# Reading an antibody interface with peptidyl-prolyl cis-trans isomerase C

The starting design is an antibody Fv that meets its target, peptidyl-prolyl cis-trans isomerase C, with loops from both chains. All structures and binding effects described here are computed, and none is measured.

Target sequence: MSTIAASHILVEQKFEAEDLLKKLGEGESFADLAKKFSKCPSGQNGGQLGEFGKGQMVLPFEQAAFGLDVDQVSEPVQTQFGYHLILRTK

Starting design: VH: QVQLVQSGAEVKKPGASVKVSCKASGYTFTSDYIHWVRQAPGQGLEWMGYIFMGNGNINYHQNFKDRVTMTRDTSISTAYMELSRLRSDDTAVYYCARNKLSKDHGGKLDPWGQGTTVTVSS VL: DIVMSQSPSSLSASVGDRVTITCKSSQSLYFKLLRKEALAWYQQKPGKSPKLLIYWASKLHSGVPDRFSGSGSGTDFTLTISSLQPEDFATYYCQQFLGYWTFGQGTKLEIK

Structure prediction before any mutation:
Amino acid sequence: MSTIAASHILVEQKFEAEDLLKKLGEGESFADLAKKFSKCPSGQNGGQLGEFGKGQMVLPFEQAAFGLDVDQVSEPVQTQFGYHLILRTK
Amino acid sequence: QVQLVQSGAEVKKPGASVKVSCKASGYTFTSDYIHWVRQAPGQGLEWMGYIFMGNGNINYHQNFKDRVTMTRDTSISTAYMELSRLRSDDTAVYYCARNKLSKDHGGKLDPWGQGTTVTVSS
Amino acid sequence: DIVMSQSPSSLSASVGDRVTITCKSSQSLYFKLLRKEALAWYQQKPGKSPKLLIYWASKLHSGVPDRFSGSGSGTDFTLTISSLQPEDFATYYCQQFLGYWTFGQGTKLEIK
Repeated sequence: MSTIAASHILVEQKFEAEDLLKKLGEGESFADLAKKFSKCPSGQNGGQLGEFGKGQMVLPFEQAAFGLDVDQVSEPVQTQFGYHLILRTK
Repeated sequence: QVQLVQSGAEVKKPGASVKVSCKASGYTFTSDYIHWVRQAPGQGLEWMGYIFMGNGNINYHQNFKDRVTMTRDTSISTAYMELSRLRSDDTAVYYCARNKLSKDHGGKLDPWGQGTTVTVSS
Repeated sequence: DIVMSQSPSSLSASVGDRVTITCKSSQSLYFKLLRKEALAWYQQKPGKSPKLLIYWASKLHSGVPDRFSGSGSGTDFTLTISSLQPEDFATYYCQQFLGYWTFGQGTKLEIK
């Protein structure tokens, strides 16, 4: 079964995710932004989720994550929990 | 306090379509999903899909994907569910339910509309 | 689809009894992003809309009496009513929200 690894940042509003994308483009660390801004527990560990396969995440998150190249950061991804930035690491 | 008020009961013939409305009163809810769930007489709850009120994003259960259309009109805080090519086994009460986009509450369906009875008979 | 199976299908009990209803899912409901179990419990009385009782497997929804509690993880979940009241006559549904939003088949609770 195919798996990937990713990190993510969860924020409440789309504009917050867009602001973080801008900071990433200016050279800020994804891990540091996750620690500072993410609403998920994984933020304390730089947003790291480890490996996961299909069927283990809510569908919008899964579709976005599996569509990324390694080291690519997604556009803001909406789920019923908020807005995510996803960084594929493997 | 958010309330969801649905349109009235419908009686339809096989092959027709039905469009049920679900209006939020006292609140504009563009940060909410509206889910549609049906219940045939004496049966359990069957999830049909949702629409996000802010941008119209939809997710349909595979069983309804070819016959259901979910739309919304944000200017009147109303969601719609249309089911086409009706069959007698589509006879059910159709509920809408609110799902607020939220880290802590994104798993909730609360509140529910009062339900709309749709009867499909010849 | 994630299949949700409830047990028992129906149950009779007396006022004051402790009642447990179980729910099993065909795959784990552990939601890795939030480290929580993606399961909710609903109550439905005849002729009425469903009412949320429990979400995240164990978190009591506002306004729900504290005699209701939820527990479980992975694929096995339980709803408990610690001291059954006459108004608890209803059908109870578990519901997962990890994949589609699918419900168990329901457990009808009848008061003796």

Residues are numbered sequentially along each chain, not by an antibody scheme. The heavy chain gathers around the target stretch from Q78 to Y83. Light CDR-L1 lies across a largely hydrophobic surface that includes target L49, M57, V58 and F61, and both chains reach target Q80 and F81. Each trial is compared with the parent sequence, the best design up to that point.

## Heavy Y50W

What does a larger ring do at heavy position 50, in CDR-H2? Y50W is predicted to weaken binding, and the tyrosine stays. Tyrosine only grazes target P60, and tryptophan finds no lasting contact. Meanwhile heavy N55 loses its hydrogen bond to target Q78, and light W101 its packing on target Q80, suggesting that the indole disturbs its neighbours.

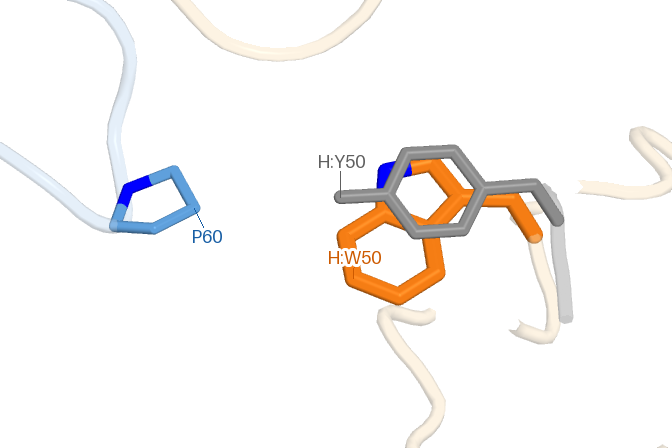
Heavy Y50W near target P60, with the old side chain in gray, the new one in orange and target residues in blue. Here and below, any dashes link polar atoms that lie close in one sampled model; the discussion ignores those that don't recur across predictions.

## Light F31W

How does tryptophan fare in CDR-L1, where the existing ring already rests on the target? The predicted effect of light F31W is negative, so it is dropped. Both rings lie against target M57, V58 and F81. The extra bulk reaches no new partner, and the contacts alone do not explain the decline.

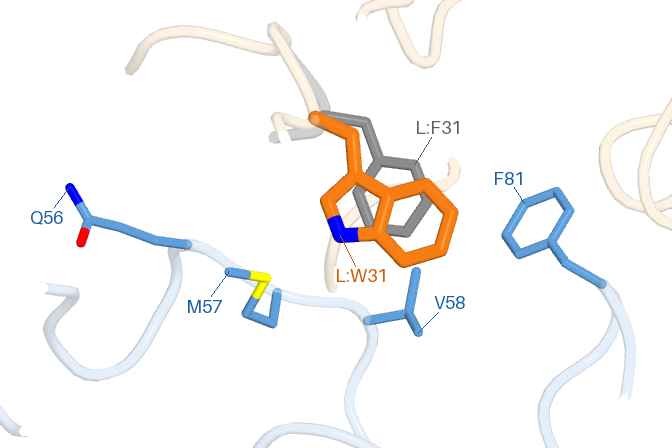
Light F31W beside target Q56, M57, V58 and F81.

## Heavy F52M

Can a flexible hydrophobic side chain stand in for a ring in CDR-H2? Heavy F52M is predicted to weaken binding and is set aside. Methionine still leans on target Q78, but heavy Y33 loses its hydrogen bond to that glutamine. The flat ring may help hold target Q78 where the tyrosine can reach it.

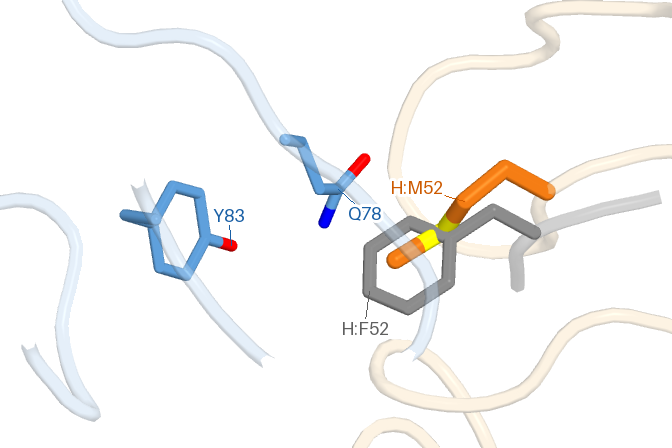
Heavy F52M with target Q78 and Y83.

## Light F31D

What if light position 31 becomes small and acidic? F31D is predicted to strengthen binding and enters the parent sequence. The ring's packing on target M57, V58 and F81 gives way to a hydrogen bond with the backbone of target V58, a natural role for a carboxylate facing a backbone NH.

The surroundings shift too. Light K32 gains a backbone-to-backbone hydrogen bond with target Q56, and light L98 makes one with target L59 while settling against target V58. Lost are the bond from light Q27 to target G55, and the packing of heavy L101 on target Q80 and light F97 on target F81. Aspartate plausibly lets the light loops fit the target backbone better, outweighing those losses.

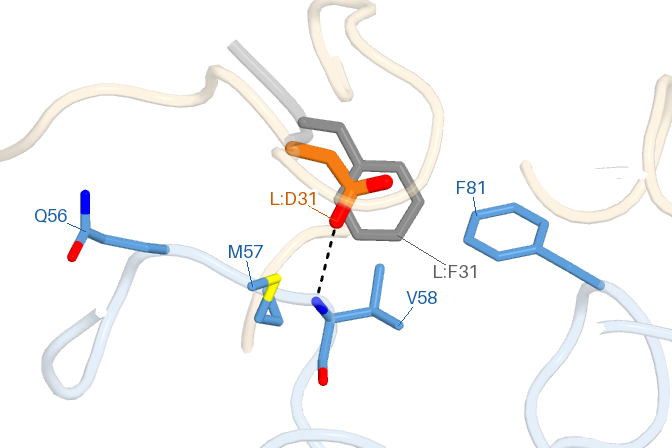
Light F31D beside target Q56, M57, V58 and F81.

## Light Q27S

Does the length of the polar side chain at light position 27 matter? Q27S leaves predicted binding about the same, and glutamine is retained. In the current parent sequence it merely brushes target G55, so little is given up when serine makes no steady contact.

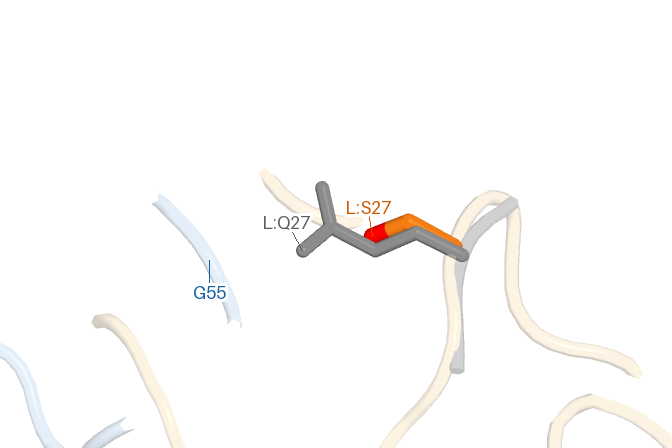
Light Q27S near target G55.

## Light G99Y

What happens when a glycine in CDR-L3 acquires a large side chain? The predicted effect of light G99Y is neutral, and it is not adopted. Glycine hardly reaches target L59, whereas tyrosine packs against target G55 and L59 and hydrogen-bonds to target E62 and the G55 backbone. These additions do not account for the flat result. Burying polar groups or losing glycine's flexibility may offset them.

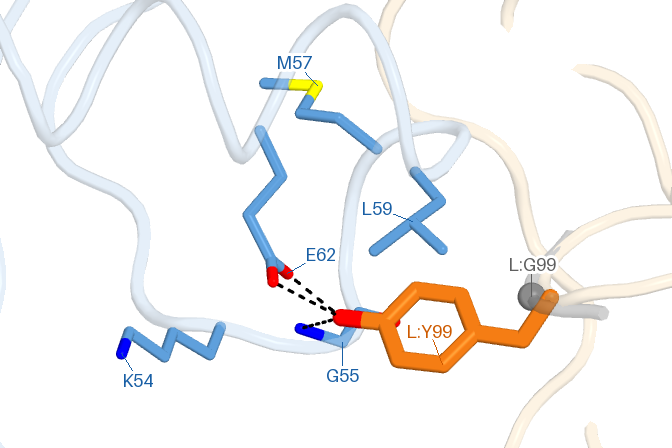
Light G99Y among target K54, G55, M57, L59 and E62.

## Light R35E

What follows from reversing a charge in CDR-L1? Light R35E has a positive predicted effect and joins light F31D in the parent sequence. Arginine and glutamate both rest on target P41, so the visible change lies elsewhere: light K32 gains packing on target L49 and F52 and gives up its hydrogen bond to the target E51 backbone. A less positive loop may settle differently on this surface, although the contact at position 35 offers no explanation itself.

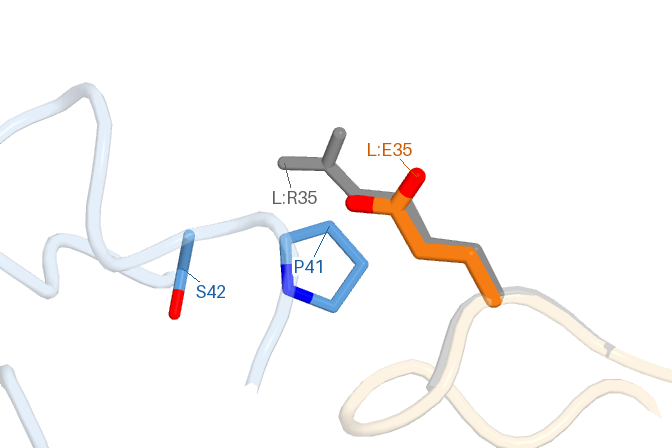
Light R35E next to target P41 and S42.

## Heavy L101F

Does an aromatic ring suit heavy position 101, in CDR-H3? Binding is predicted to weaken with L101F, so leucine remains. Phenylalanine keeps leucine's contacts with target Q78, G82 and Y83 and adds target T79 and Q80. Touching more need not mean fitting better, and the rigid ring may crowd this stretch of the target.

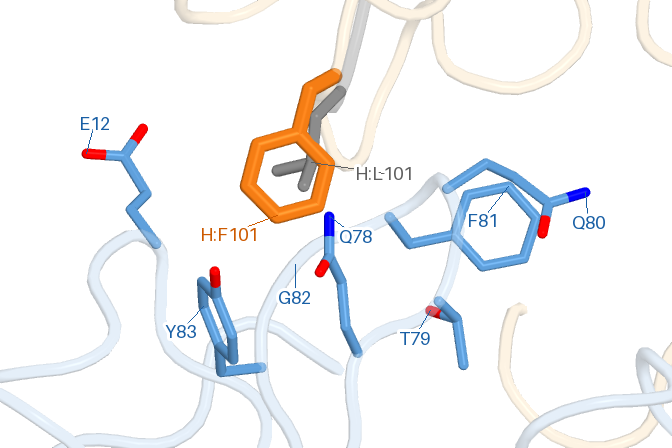
Heavy L101F with target E12 and the stretch from Q78 to Y83.

## Heavy S102L

If a residue bonds through its backbone, is its side chain free to vary? Heavy S102L is predicted to weaken binding greatly and is discarded. The backbone hydrogen bond with target Q80 survives, and heavy K103 even gains a bond to the target K39 backbone, so the contacts leave the loss unexplained. Perhaps the loop needs a small or polar residue here to hold its shape without strain.

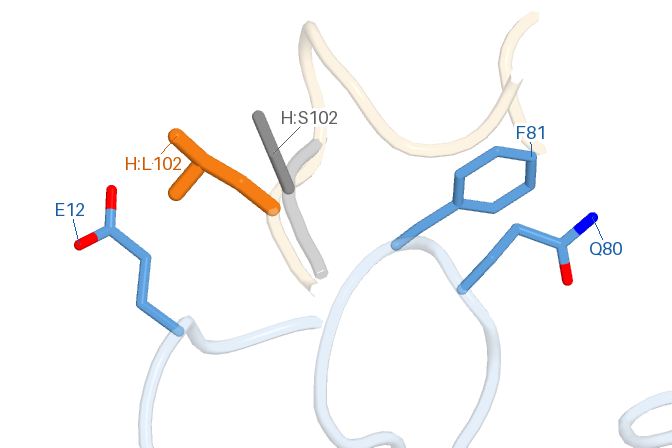
Heavy S102L near target E12, Q80 and F81.

## Heavy F52V

How does a short, branched side chain compare with the ring at heavy position 52? The predicted effect of F52V is strongly negative, and phenylalanine stays. Valine scarcely reaches target Q78, on which the ring rests, and heavy Y33 again loses its hydrogen bond to that residue. A new bond from the heavy S31 backbone to target Q78 evidently does not compensate. Together with the methionine trial, this suggests that both reach and a flat face matter.

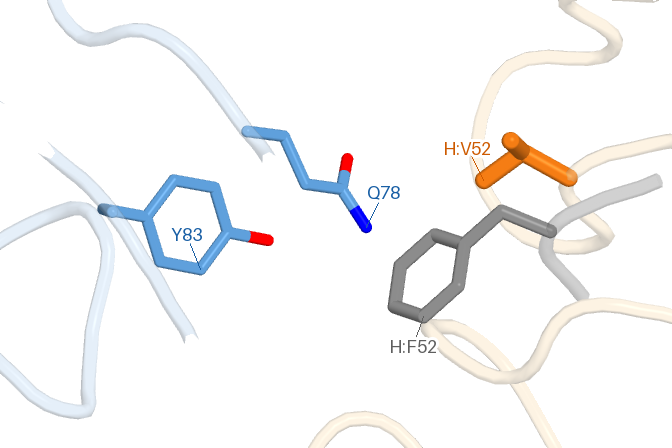
Heavy F52V with target Q78 and Y83.

## Heavy L101M

What about an unbranched side chain at heavy position 101? L101M makes no appreciable difference to predicted binding, so the parent sequence stands. Methionine preserves the packing on target Q78, G82 and Y83 and adds target Q80. Its flexibility may let it adapt where phenylalanine cannot.

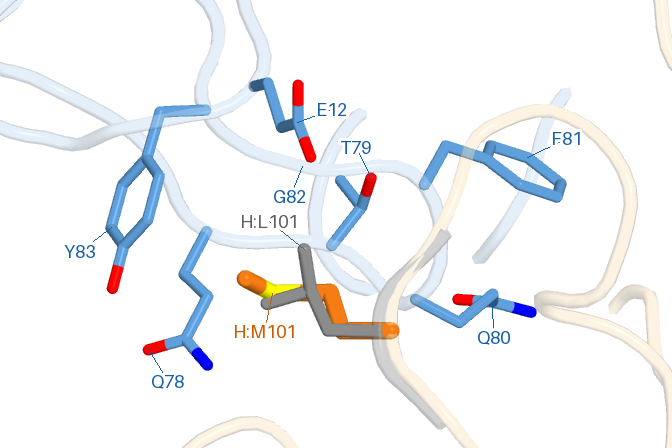
Heavy L101M with target E12 and the stretch from Q78 to Y83.

## Heavy K103R

Does it matter which basic residue occupies heavy position 103, in CDR-H3? Predicted binding holds about level with K103R, and lysine is kept. Both residues lie against target K39 and share a backbone hydrogen bond with target F81. Arginine also touches target L10 and bonds to the target K39 backbone, apparently to little net effect.

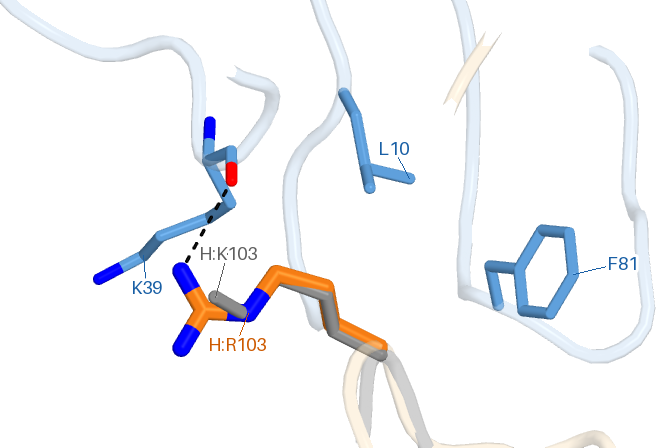
Heavy K103R beside target L10, K39 and F81.

## Light K32L

What comes of trading a charged side chain for a hydrophobic one at light position 32? K32L is predicted to strengthen binding and is carried forward with light F31D+R35E. Leucine gives up lysine's hydrogen bond to the target L49 backbone, but retains the packing on target L49, F52 and M57 and the backbone pairing with target Q56. That patch is nonpolar, so leucine probably covers it without the cost of partly burying a charge.

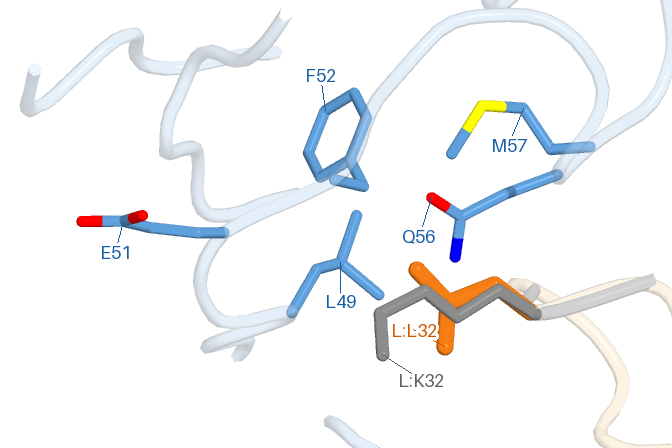
Light K32L among target L49, E51, F52, Q56 and M57.

## Heavy K103A

What changes when heavy position 103 is trimmed to a methyl group? K103A has essentially no predicted effect and is not taken up. Lysine touches both target L10 and K39 in the current parent sequence. Alanine loses the former but keeps the latter and the backbone bond with target F81, while light L32 picks up packing on target Q56. With lysine, arginine and alanine performing alike, the backbone seems to do the main work here.

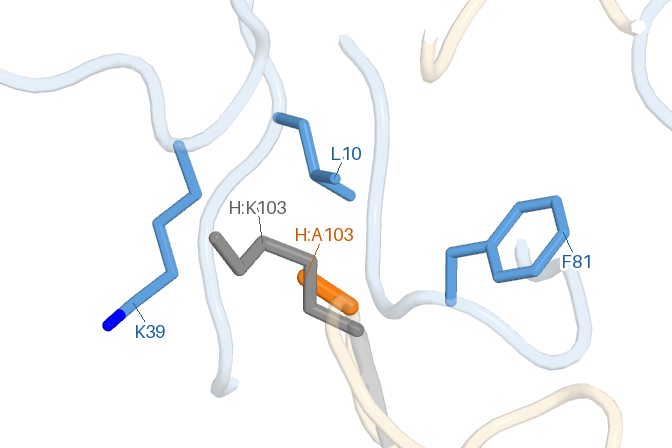
Heavy K103A beside target L10, K39 and F81.

## Light L33S

How does a small polar residue fare at light position 33, in CDR-L1? L33S is predicted to weaken binding sharply, so leucine stays. Leucine nestles among target H8, L49, M57 and F61, while serine only skims these residues and target C40 and H84. It likely leaves a mostly hydrophobic pocket underfilled, with no steady partner for its hydroxyl.

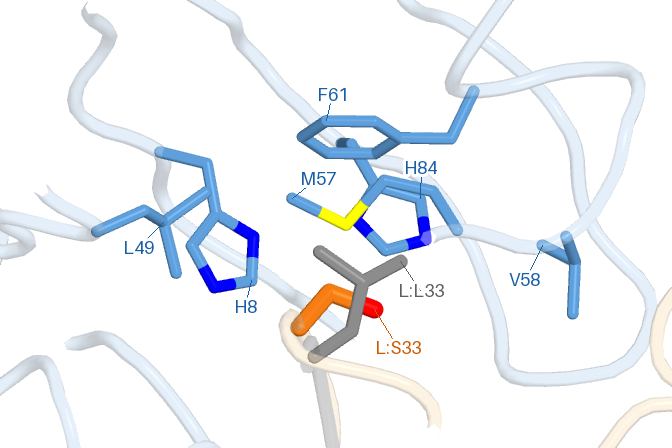
Light L33S among target H8, L49, M57, V58, F61 and H84.

## Heavy L101K

Can heavy position 101 carry a charge? With L101K, predicted binding is roughly unchanged, and the parent sequence keeps leucine. Lysine maintains the packing on target Q78, G82 and Y83, adds target Q80, and hydrogen-bonds to the target E12 backbone. Its flexible hydrocarbon stem probably serves much as methionine does, while its tip finds a polar partner.

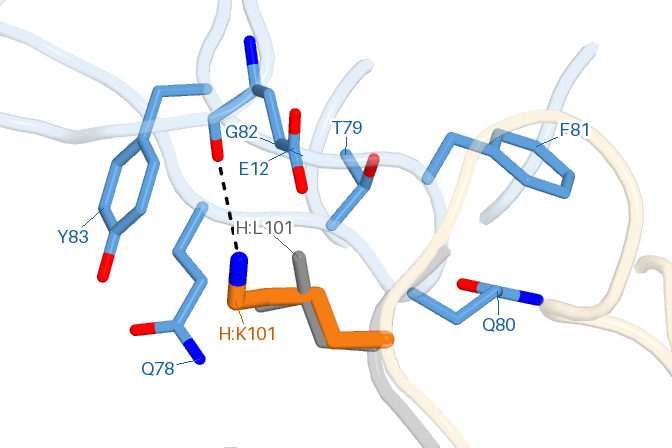
Heavy L101K with target E12 and the stretch from Q78 to Y83.

## Light F31D+K32L+R35E

The best design of the series carries light F31D+K32L+R35E with the heavy chain unchanged. It is predicted to bind far more strongly than the starting design, and its interface is modelled with confidence.

Final design: VH: QVQLVQSGAEVKKPGASVKVSCKASGYTFTSDYIHWVRQAPGQGLEWMGYIFMGNGNINYHQNFKDRVTMTRDTSISTAYMELSRLRSDDTAVYYCARNKLSKDHGGKLDPWGQGTTVTVSS VL: DIVMSQSPSSLSASVGDRVTITCKSSQSLYDLLLEKEALAWYQQKPGKSPKLLIYWASKLHSGVPDRFSGSGSGTDFTLTISSLQPEDFATYYCQQFLGYWTFGQGTKLEIK

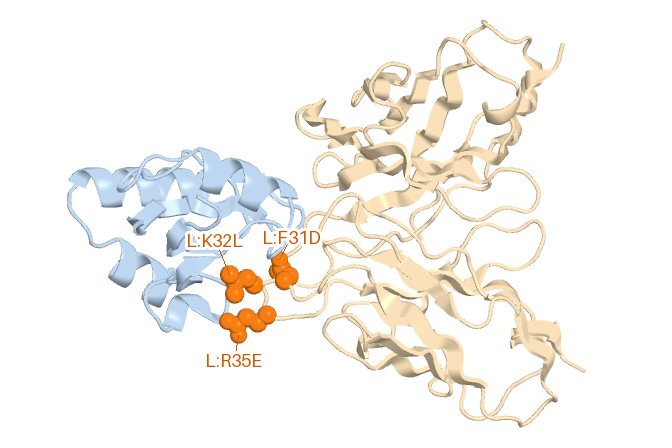
The final complex, with the target in pale blue, the binder in pale orange and the side chains that differ from the start as orange spheres.

So what does this target want from a binder? In light CDR-L1, the predictions favor leucines at positions 32 and 33, facing the hydrophobic surface of target L49, F52, M57 and F61. They prefer aspartate to an aromatic ring at light 31, where it bonds to the target V58 backbone, and glutamate to arginine at light 35.

On the heavy chain, they favor phenylalanine at 52 against target Q78, with heavy Y33 and N55 hydrogen-bonding to the same glutamine. Heavy 102 and 103 pair with the backbone of target Q80 and F81, and serine is much preferred to leucine at 102, whereas 103 tolerates long or short side chains. Heavy 101 accepts leucine, methionine or lysine.

The predictions argue against tryptophan at heavy 50 or light 31, phenylalanine at heavy 101 and methionine at heavy 52. They argue most strongly against hydrophobic bulk at heavy 102 and short side chains at heavy 52 or light 33. Extra contacts alone, as at light 99, bring no assurance of stronger predicted binding.